Replacing Residues in a Helical Minibinder for ADP-Ribosylation Factor-Like Protein 6

The target is ADP-ribosylation factor-like protein 6 from Mytilus, a small GTPase; the sequence shown may be one domain of it. The starting design is a 65-residue minibinder. Every structure and every outcome described here is a computer prediction; none has been measured in an assay.

Target sequence: MGGKSSKVDELFSHFSELDKTHLIVIGLHNAGKTTIMRSMGLQSRLKNISQLGMPILTAKVGKTVHITAWDVGGPRELRCMWEHYFSVSKGIVFVVDSTNKDTLAETSMELNIILSKKILTGVPLMVMANKKDLPETIPISDISTSLHLYDLDRMWDIIGTCGTTGDGVYEAMKGISEMMKIRQRETKK
Starting design: SLASNPRVRAAAQYLLVRLRKRGVSAEGIPEVYETFMRAASDPRLTLREVAGRTGRAARRVLRRR

Here is the predicted structure of the unmutated complex.
Amino acid sequence: MGGKSSKVDELFSHFSELDKTHLIVIGLHNAGKTTIMRSMGLQSRLKNISQLGMPILTAKVGKTVHITAWDVGGPRELRCMWEHYFSVSKGIVFVVDSTNKDTLAETSMELNIILSKKILTGVPLMVMANKKDLPETIPISDISTSLHLYDLDRMWDIIGTCGTTGDGVYEAMKGISEMMKIRQRETKK
Amino acid sequence: SLASNPRVRAAAQYLLVRLRKRGVSAEGIPEVYETFMRAASDPRLTLREVAGRTGRAARRVLRRR
């Protein structure tokens, strides 16, 4: 318990220079979002705020950071609830199943719909290429091409992760925090 | 290596955003990114040397826009 609390505090200390902020963690069902949230030590802090059957999980970390996670591609009734969290988001983490070529087209479509929203213009994107511990994963370069990341007009990055071990998760979270800090500083000029 | 440093990678991404705003072509952006990744992956190079090579590539693509 104490070790997990210290791990959470250390991980999110990188966000301390940010104003009060909101990070969204999204992806298709079964991409591994919950496992990644657990690896960050957030399991006991997550609250389901959806009453419509599809979870929207949220946690507050320290004084200034809110994290909200949900599955994309859900019913349209839930999509209006997403708009609130888009309007407050300062960073997007998008979790992809690196092992599943069959869902890659759907993943790309859902990501690009979200990135097309004007309220999210310029919001940094971190892609977690998850399940990198499994055999026969899609190479990161192919995921990047399939998601059209090189065409984006925003800061973005992609990092391989394993939600079950936590491998890569710290680096991805530090990465999104660094992009968010740059954007905040440039906006305040 | 510098190629795995989140702060260095974020700075490179910010440069690409600025280049796009200044009208650098779709071909120029990957050129600068590849230059950055190659330099950042070389363990012999310092941060200053990586920035120098990346900056020269950025100036080159700006002249061609």

In the starting model, the binder's first helix does most of the work. P6 rests on the target's K174, R7 on E178, and A10 on E178 and M179. R9 forms a salt bridge with the target's D157. Q13 lies against M155 and W156 and hydrogen-bonds to the backbone of W156. Y14 covers M155, I182 and E186, with a hydrogen bond to E186. V17 touches R154 and M155, while R20 sits on D153 and hydrogen-bonds to the backbone of Y150 and L152. From the second helix, Y33 reaches Y150. The site therefore mixes greasy patches with acidic residues. Each candidate below changes the reference, meaning the best design so far, and replaces it only if predicted to bind better.

1. What R to I at position 9 and R to E at position 18 do together, basically, is reduce predicted binding, and by a wide margin. The reference stays. R9 holds the target's D157 through a salt bridge, whereas R18 has no steady contact with the target. The model finds no trustworthy placement for this candidate, so its new contacts cannot be read. Isoleucine has no charge to offer D157, which may be part of the trouble, but the two replacements are not separated.

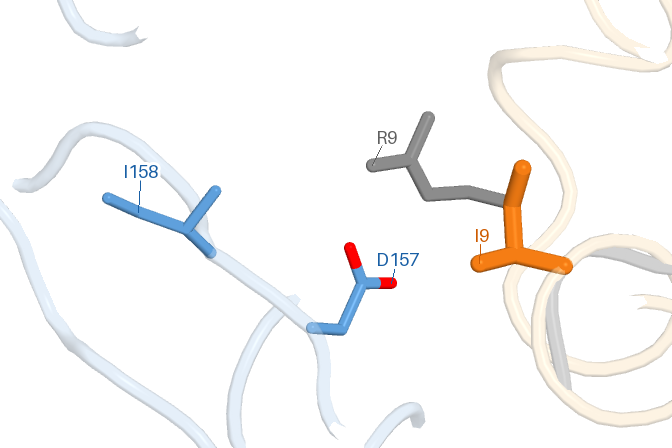
R to I at position 9, laid onto the earlier design's pose near D157 and I158, with the old side chain gray, the new one orange and the target's residues blue. Dashes in these pictures mark polar contacts in a single prediction; the text goes by what most predictions agree on, which may be fewer bonds.

2. The variant with P to S at position 6 and Q to E at position 13 has a predicted grip on the target that is far looser than before. The reference is kept. P6 rests on the target's K174, and Q13 covers M155 and W156 while bonding to the backbone of W156. Again no reliable pose emerges. Glutamate brings a negative charge to a spot where neutral glutamine sat, a plausible cost, though the loss of P6 could matter too.

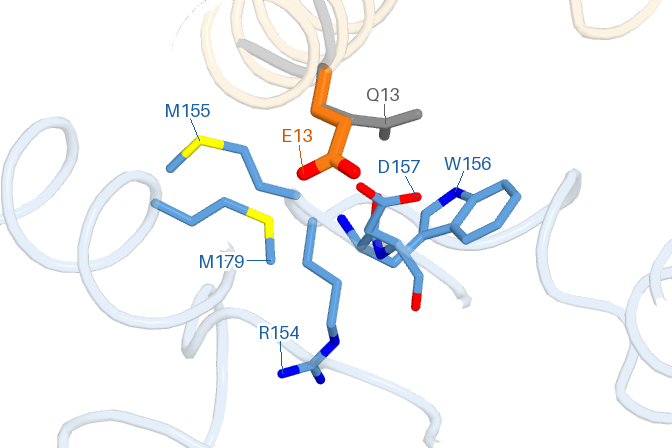
Q to E at position 13, laid onto the earlier design's pose, with target residues R154, M155, W156, D157 and M179.

3. When S to H at position 4 is introduced into the reference, predicted binding to the target is left essentially unchanged, and the candidate is not carried forward. S4 lies in the loop before the first helix and has no steady contact with the target. Histidine finds none either, which probably explains why the larger side chain makes so little difference.

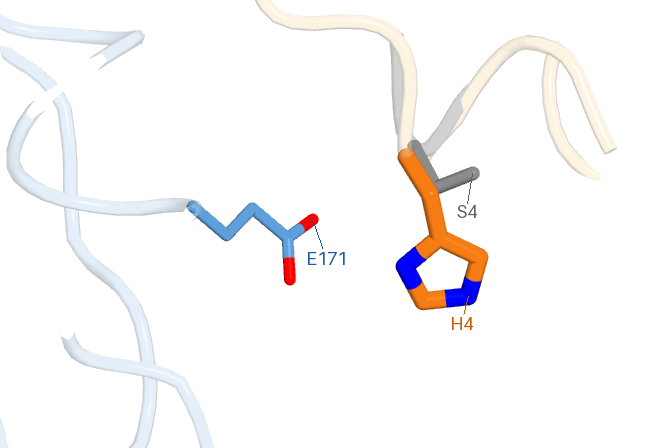
S to H at position 4, shown with target residue E171.

4. When Q to H at position 13 and Y to R at position 33 are modeled together, the complex with the target is strongly destabilized, by prediction. The reference stands. Q13 has its contacts with M155 and W156, and Y33 lies on the target's Y150 from the second helix. No dependable pose shows what H13 or R33 would do instead. Arginine lacks the aromatic ring that tyrosine sets against Y150, which may hurt, but H13 could be equally responsible.

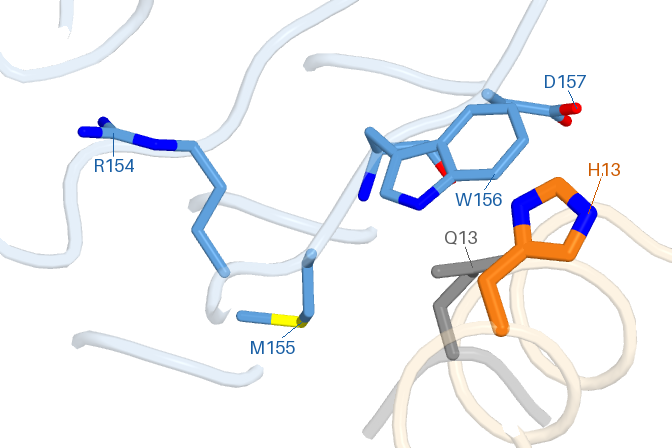
Q to H at position 13, shown with target residues R154, M155, W156 and D157.

5. Following Q to R at position 13 and Y to R at position 14, the target is expected to be bound far worse than by the reference, which is retained. Q13 and Y14 are neighbors that both touch M155; Y14 also covers I182 and E186. The candidate has no credible pose. Two added positive charges probably suit this partly greasy surface poorly, even with acidic E186 nearby, though the share of each arginine is unknown.

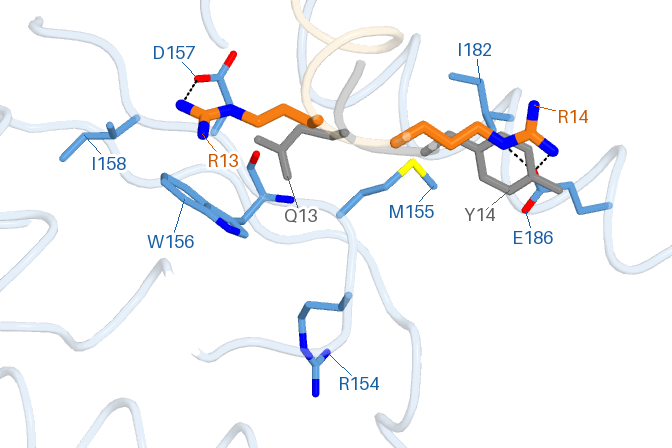
Q to R at position 13 and Y to R at position 14, shown with target residues R154, M155, W156, D157, I158, I182 and E186.

6. With P to D at position 6 and Y to I at position 14, the binder appears, in the prediction, to bind the target much less tightly. The reference is unchanged. P6 rests on K174, and Y14 spans M155, I182 and E186. The placement is too uncertain to reveal new contacts. An aspartate near a lysine looks favorable on charge alone, so charge does not explain the result. Isoleucine is greasy but lacks tyrosine's ring and hydroxyl, a possible reason that this pair cannot confirm.

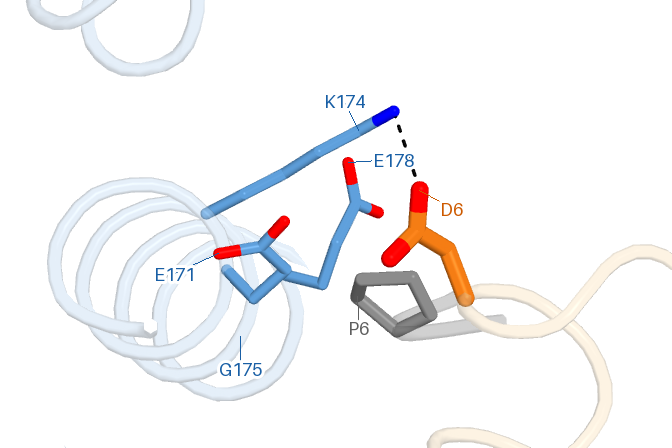
P to D at position 6, shown with target residues E171, K174, G175 and E178.

7. What V to L at position 17 does, basically, is boost predicted binding, by a plain step. This candidate becomes the reference. V17 touches the target's R154 and M155; L17 keeps both and adds D153. Elsewhere, Q13 now reaches M179, R20 reaches D151 and P30 reaches Y150. The likely reason is size: leucine is larger than valine and equally greasy, so it can cover more of the surface.

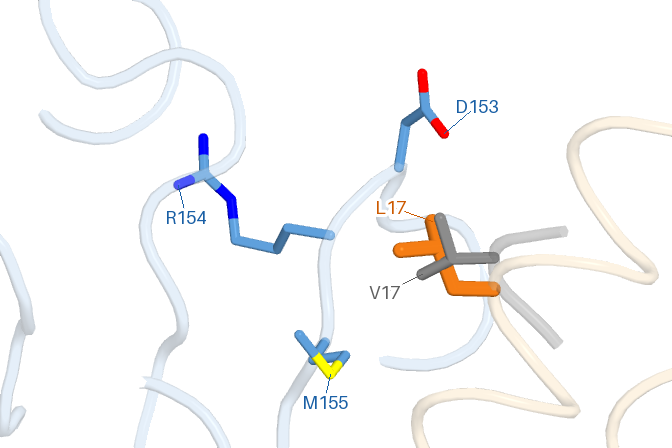
V to L at position 17, shown with target residues D153, R154 and M155.

8. The variant with R to K at position 20 has a predicted grip on the target that is about as tight as before, so the reference does not change. R20 lies against the target's D151. K20 instead touches L152 and hydrogen-bonds to the backbone of Y150, D151 and L152. Those extra bonds bring no clear predicted gain. Both side chains are long and positively charged, which may be why they are interchangeable here.

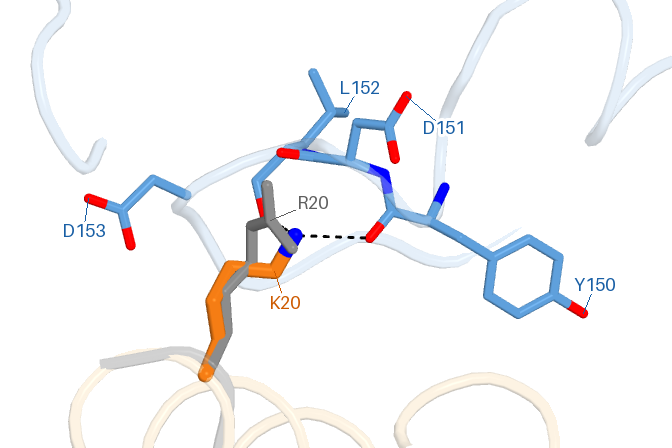
R to K at position 20, shown with target residues Y150, D151, L152 and D153.

9. When P to I at position 30 is introduced into the reference, predicted binding to the target is plainly improved, and the candidate becomes the new reference. This residue is in the second helix, against the target's Y150. Both proline and isoleucine make that same contact, so the contacts alone do not account for the gain. Isoleucine's larger greasy side chain may simply cover the tyrosine better.

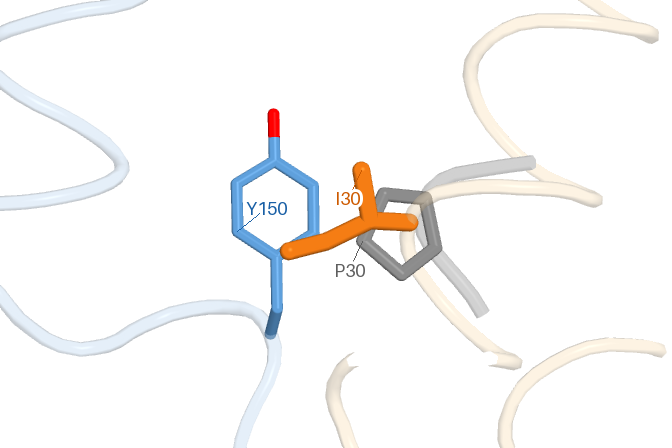
P to I at position 30, shown with target residue Y150.

10. When A to G at position 10 is modeled, the complex with the target is essentially unaffected, by prediction, and the reference remains. A10 sits on the target's E178 and M179. G10, with no side chain, keeps only a faint touch on I182. The alanine's contacts are lost at little predicted cost, perhaps because so small a side chain contributes little.

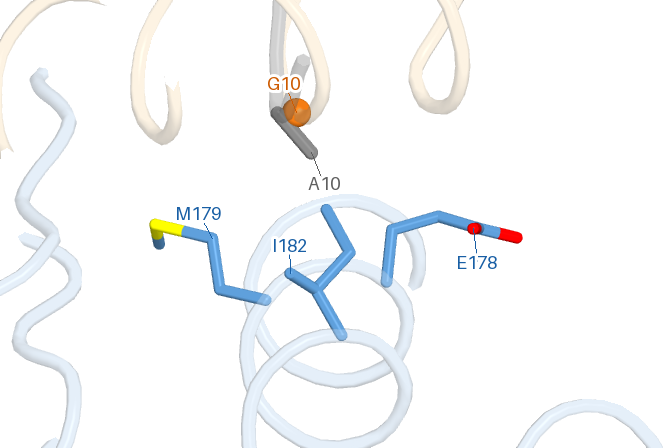
A to G at position 10, shown with target residues E178, M179 and I182.

11. Following K to R at position 21, the target is expected to be bound about as well as by the reference, which stays in place. K21 has no steady contact with the target, while R21 lies against D153 and forms a salt bridge with it. At the same time, R20 loses its contact with D151. That loss may offset the new bridge.

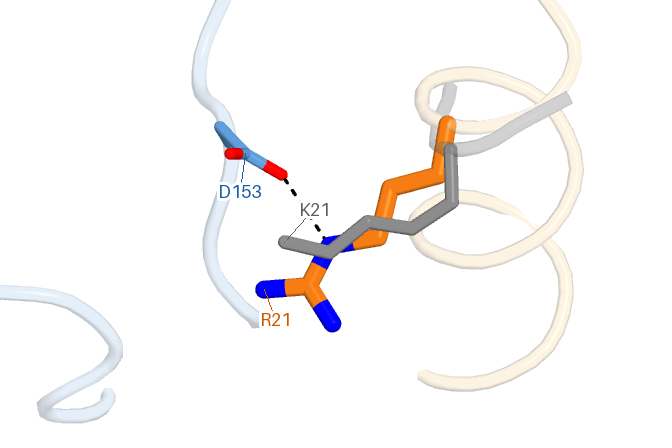
K to R at position 21, shown with target residue D153.

12. With A to S at position 11 and L to R at position 17, the binder appears, in the prediction, to bind the target much less tightly. The reference is kept. Position 11 only grazes I182 before and after. L17 covers D153, R154 and M155; R17 keeps R154 and M155 and gains a salt bridge with E186, while K21 gains one with D153. More salt bridges do not rescue this candidate. Placing a positive charge beside the target's R154 may be costly, though serine's part is not isolated.

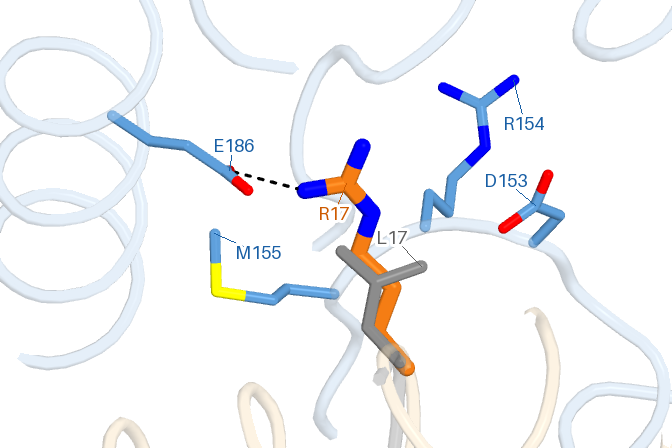
L to R at position 17, shown with target residues D153, R154, M155 and E186.

13. What K to R at position 21 and I to Q at position 30 do together, basically, is boost predicted binding, again plainly. The pair is carried into the reference. R21 makes the salt bridge with D153 already seen when it was tried alone, where it changed little. Q30 keeps the contact with Y150 that I30 had. The gain therefore seems to need Q30, alone or in combination with R21, but the contacts do not show why.

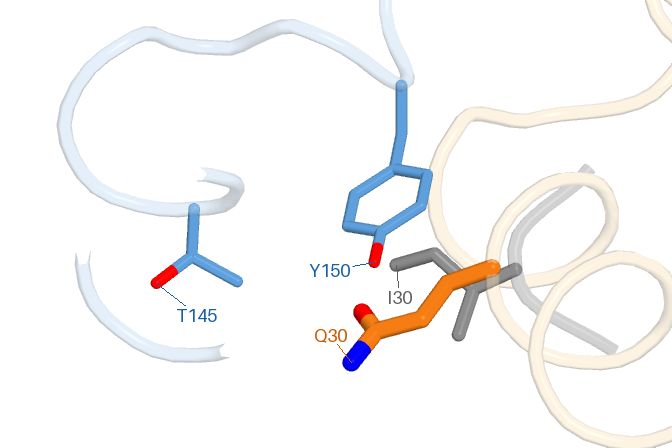
I to Q at position 30, shown with target residues T145 and Y150.

14. The variant with S to G at position 4 has a predicted grip on the target that is neither clearly tighter nor clearly looser than before, and the reference stays. S4 only grazes the target's E171, and so does G4. With so slight a contact, removing the side chain probably has little to disturb.

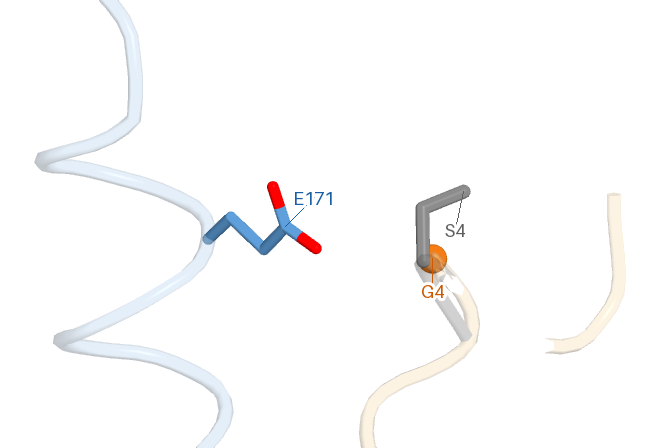
S to G at position 4, shown with target residue E171.

15. When Y to F at position 14 and L to F at position 16 are introduced into the reference, predicted binding to the target is left about the same. The reference is not replaced. F14 still covers M155, I182 and E186 but gives up the hydrogen bond to E186. L16 grazes W156, and F16 has no steady contact. Keeping the aromatic ring at position 14 may matter more than keeping the hydroxyl, although a small effect from F16 could be hiding in the total.

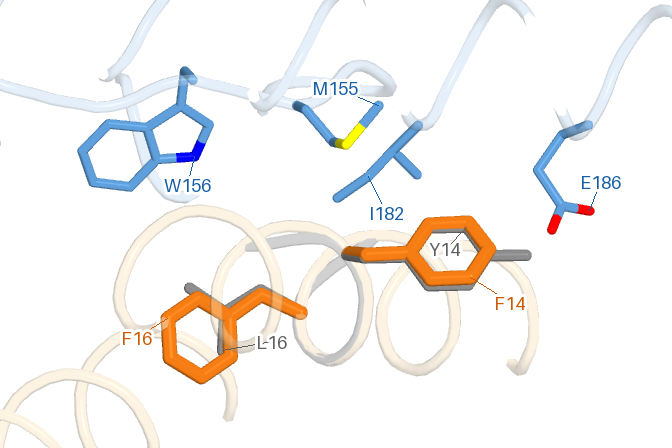
Y to F at position 14 and L to F at position 16, shown with target residues M155, W156, I182 and E186.

16. When R to T at position 9 and Y to W at position 33 are modeled together, the complex with the target is strongly destabilized, by prediction, so the reference holds. There, R9 pairs with D157 and hydrogen-bonds to the backbone of I158, while Y33 covers Y150 and W156. In the candidate the binder shifts to a different pose: T9 only grazes the target's Y85, and W33 lies on C80 and M81. Threonine cannot form the salt bridge, which may help explain the shift, but tryptophan's share is unknown.

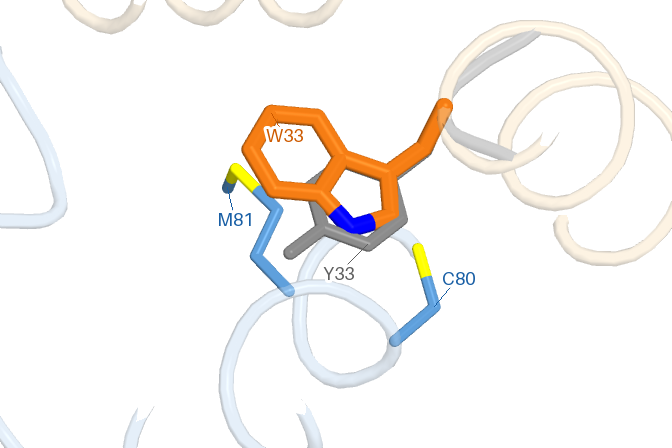
Y to W at position 33, with the old binder laid onto the new pose, near target residues C80 and M81.

The overall best is the design from the thirteenth candidate, which carries L17, R21 and Q30. It is predicted to bind far better than the starting design, and its modeled interface is confident.

Final design: SLASNPRVRAAAQYLLLRLRRRGVSAEGIQEVYETFMRAASDPRLTLREVAGRTGRAARRVLRRR

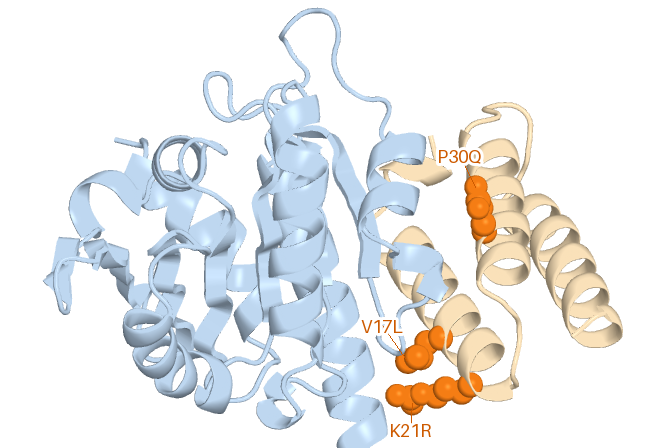
The whole final complex, with the target pale blue, the binder pale orange, and the side chains that differ from the start as orange spheres.

What does this target want from a binder? The predictions favor a first helix that sets greasy and aromatic side chains against M155 and I182, and positive ones against the acidic residues. Position 17 gives the clearest lesson: leucine is favored over valine, while arginine, tried alongside a serine at 11, does badly. At position 9, arginine suits D157, and both uncharged replacements coincide with large losses. At position 13, keep glutamine; glutamate, histidine and arginine all fail. At position 14, keep an aromatic residue, since phenylalanine is tolerated where arginine and isoleucine are not. Proline at 6 and tyrosine at 33 also look worth keeping. All the losses at these five positions come from paired replacements, so the blame stays shared.

In the second helix, position 30 faces Y150 and favors isoleucine over proline, and glutamine, at least alongside R21, over isoleucine. Positions 20 and 21 accept either lysine or arginine. Positions 4 and 10 tolerate the changes tried and offer little to gain. Above all, avoid assuming that an added salt bridge means tighter binding: here, new ones appear in candidates predicted to be better, unchanged and far worse.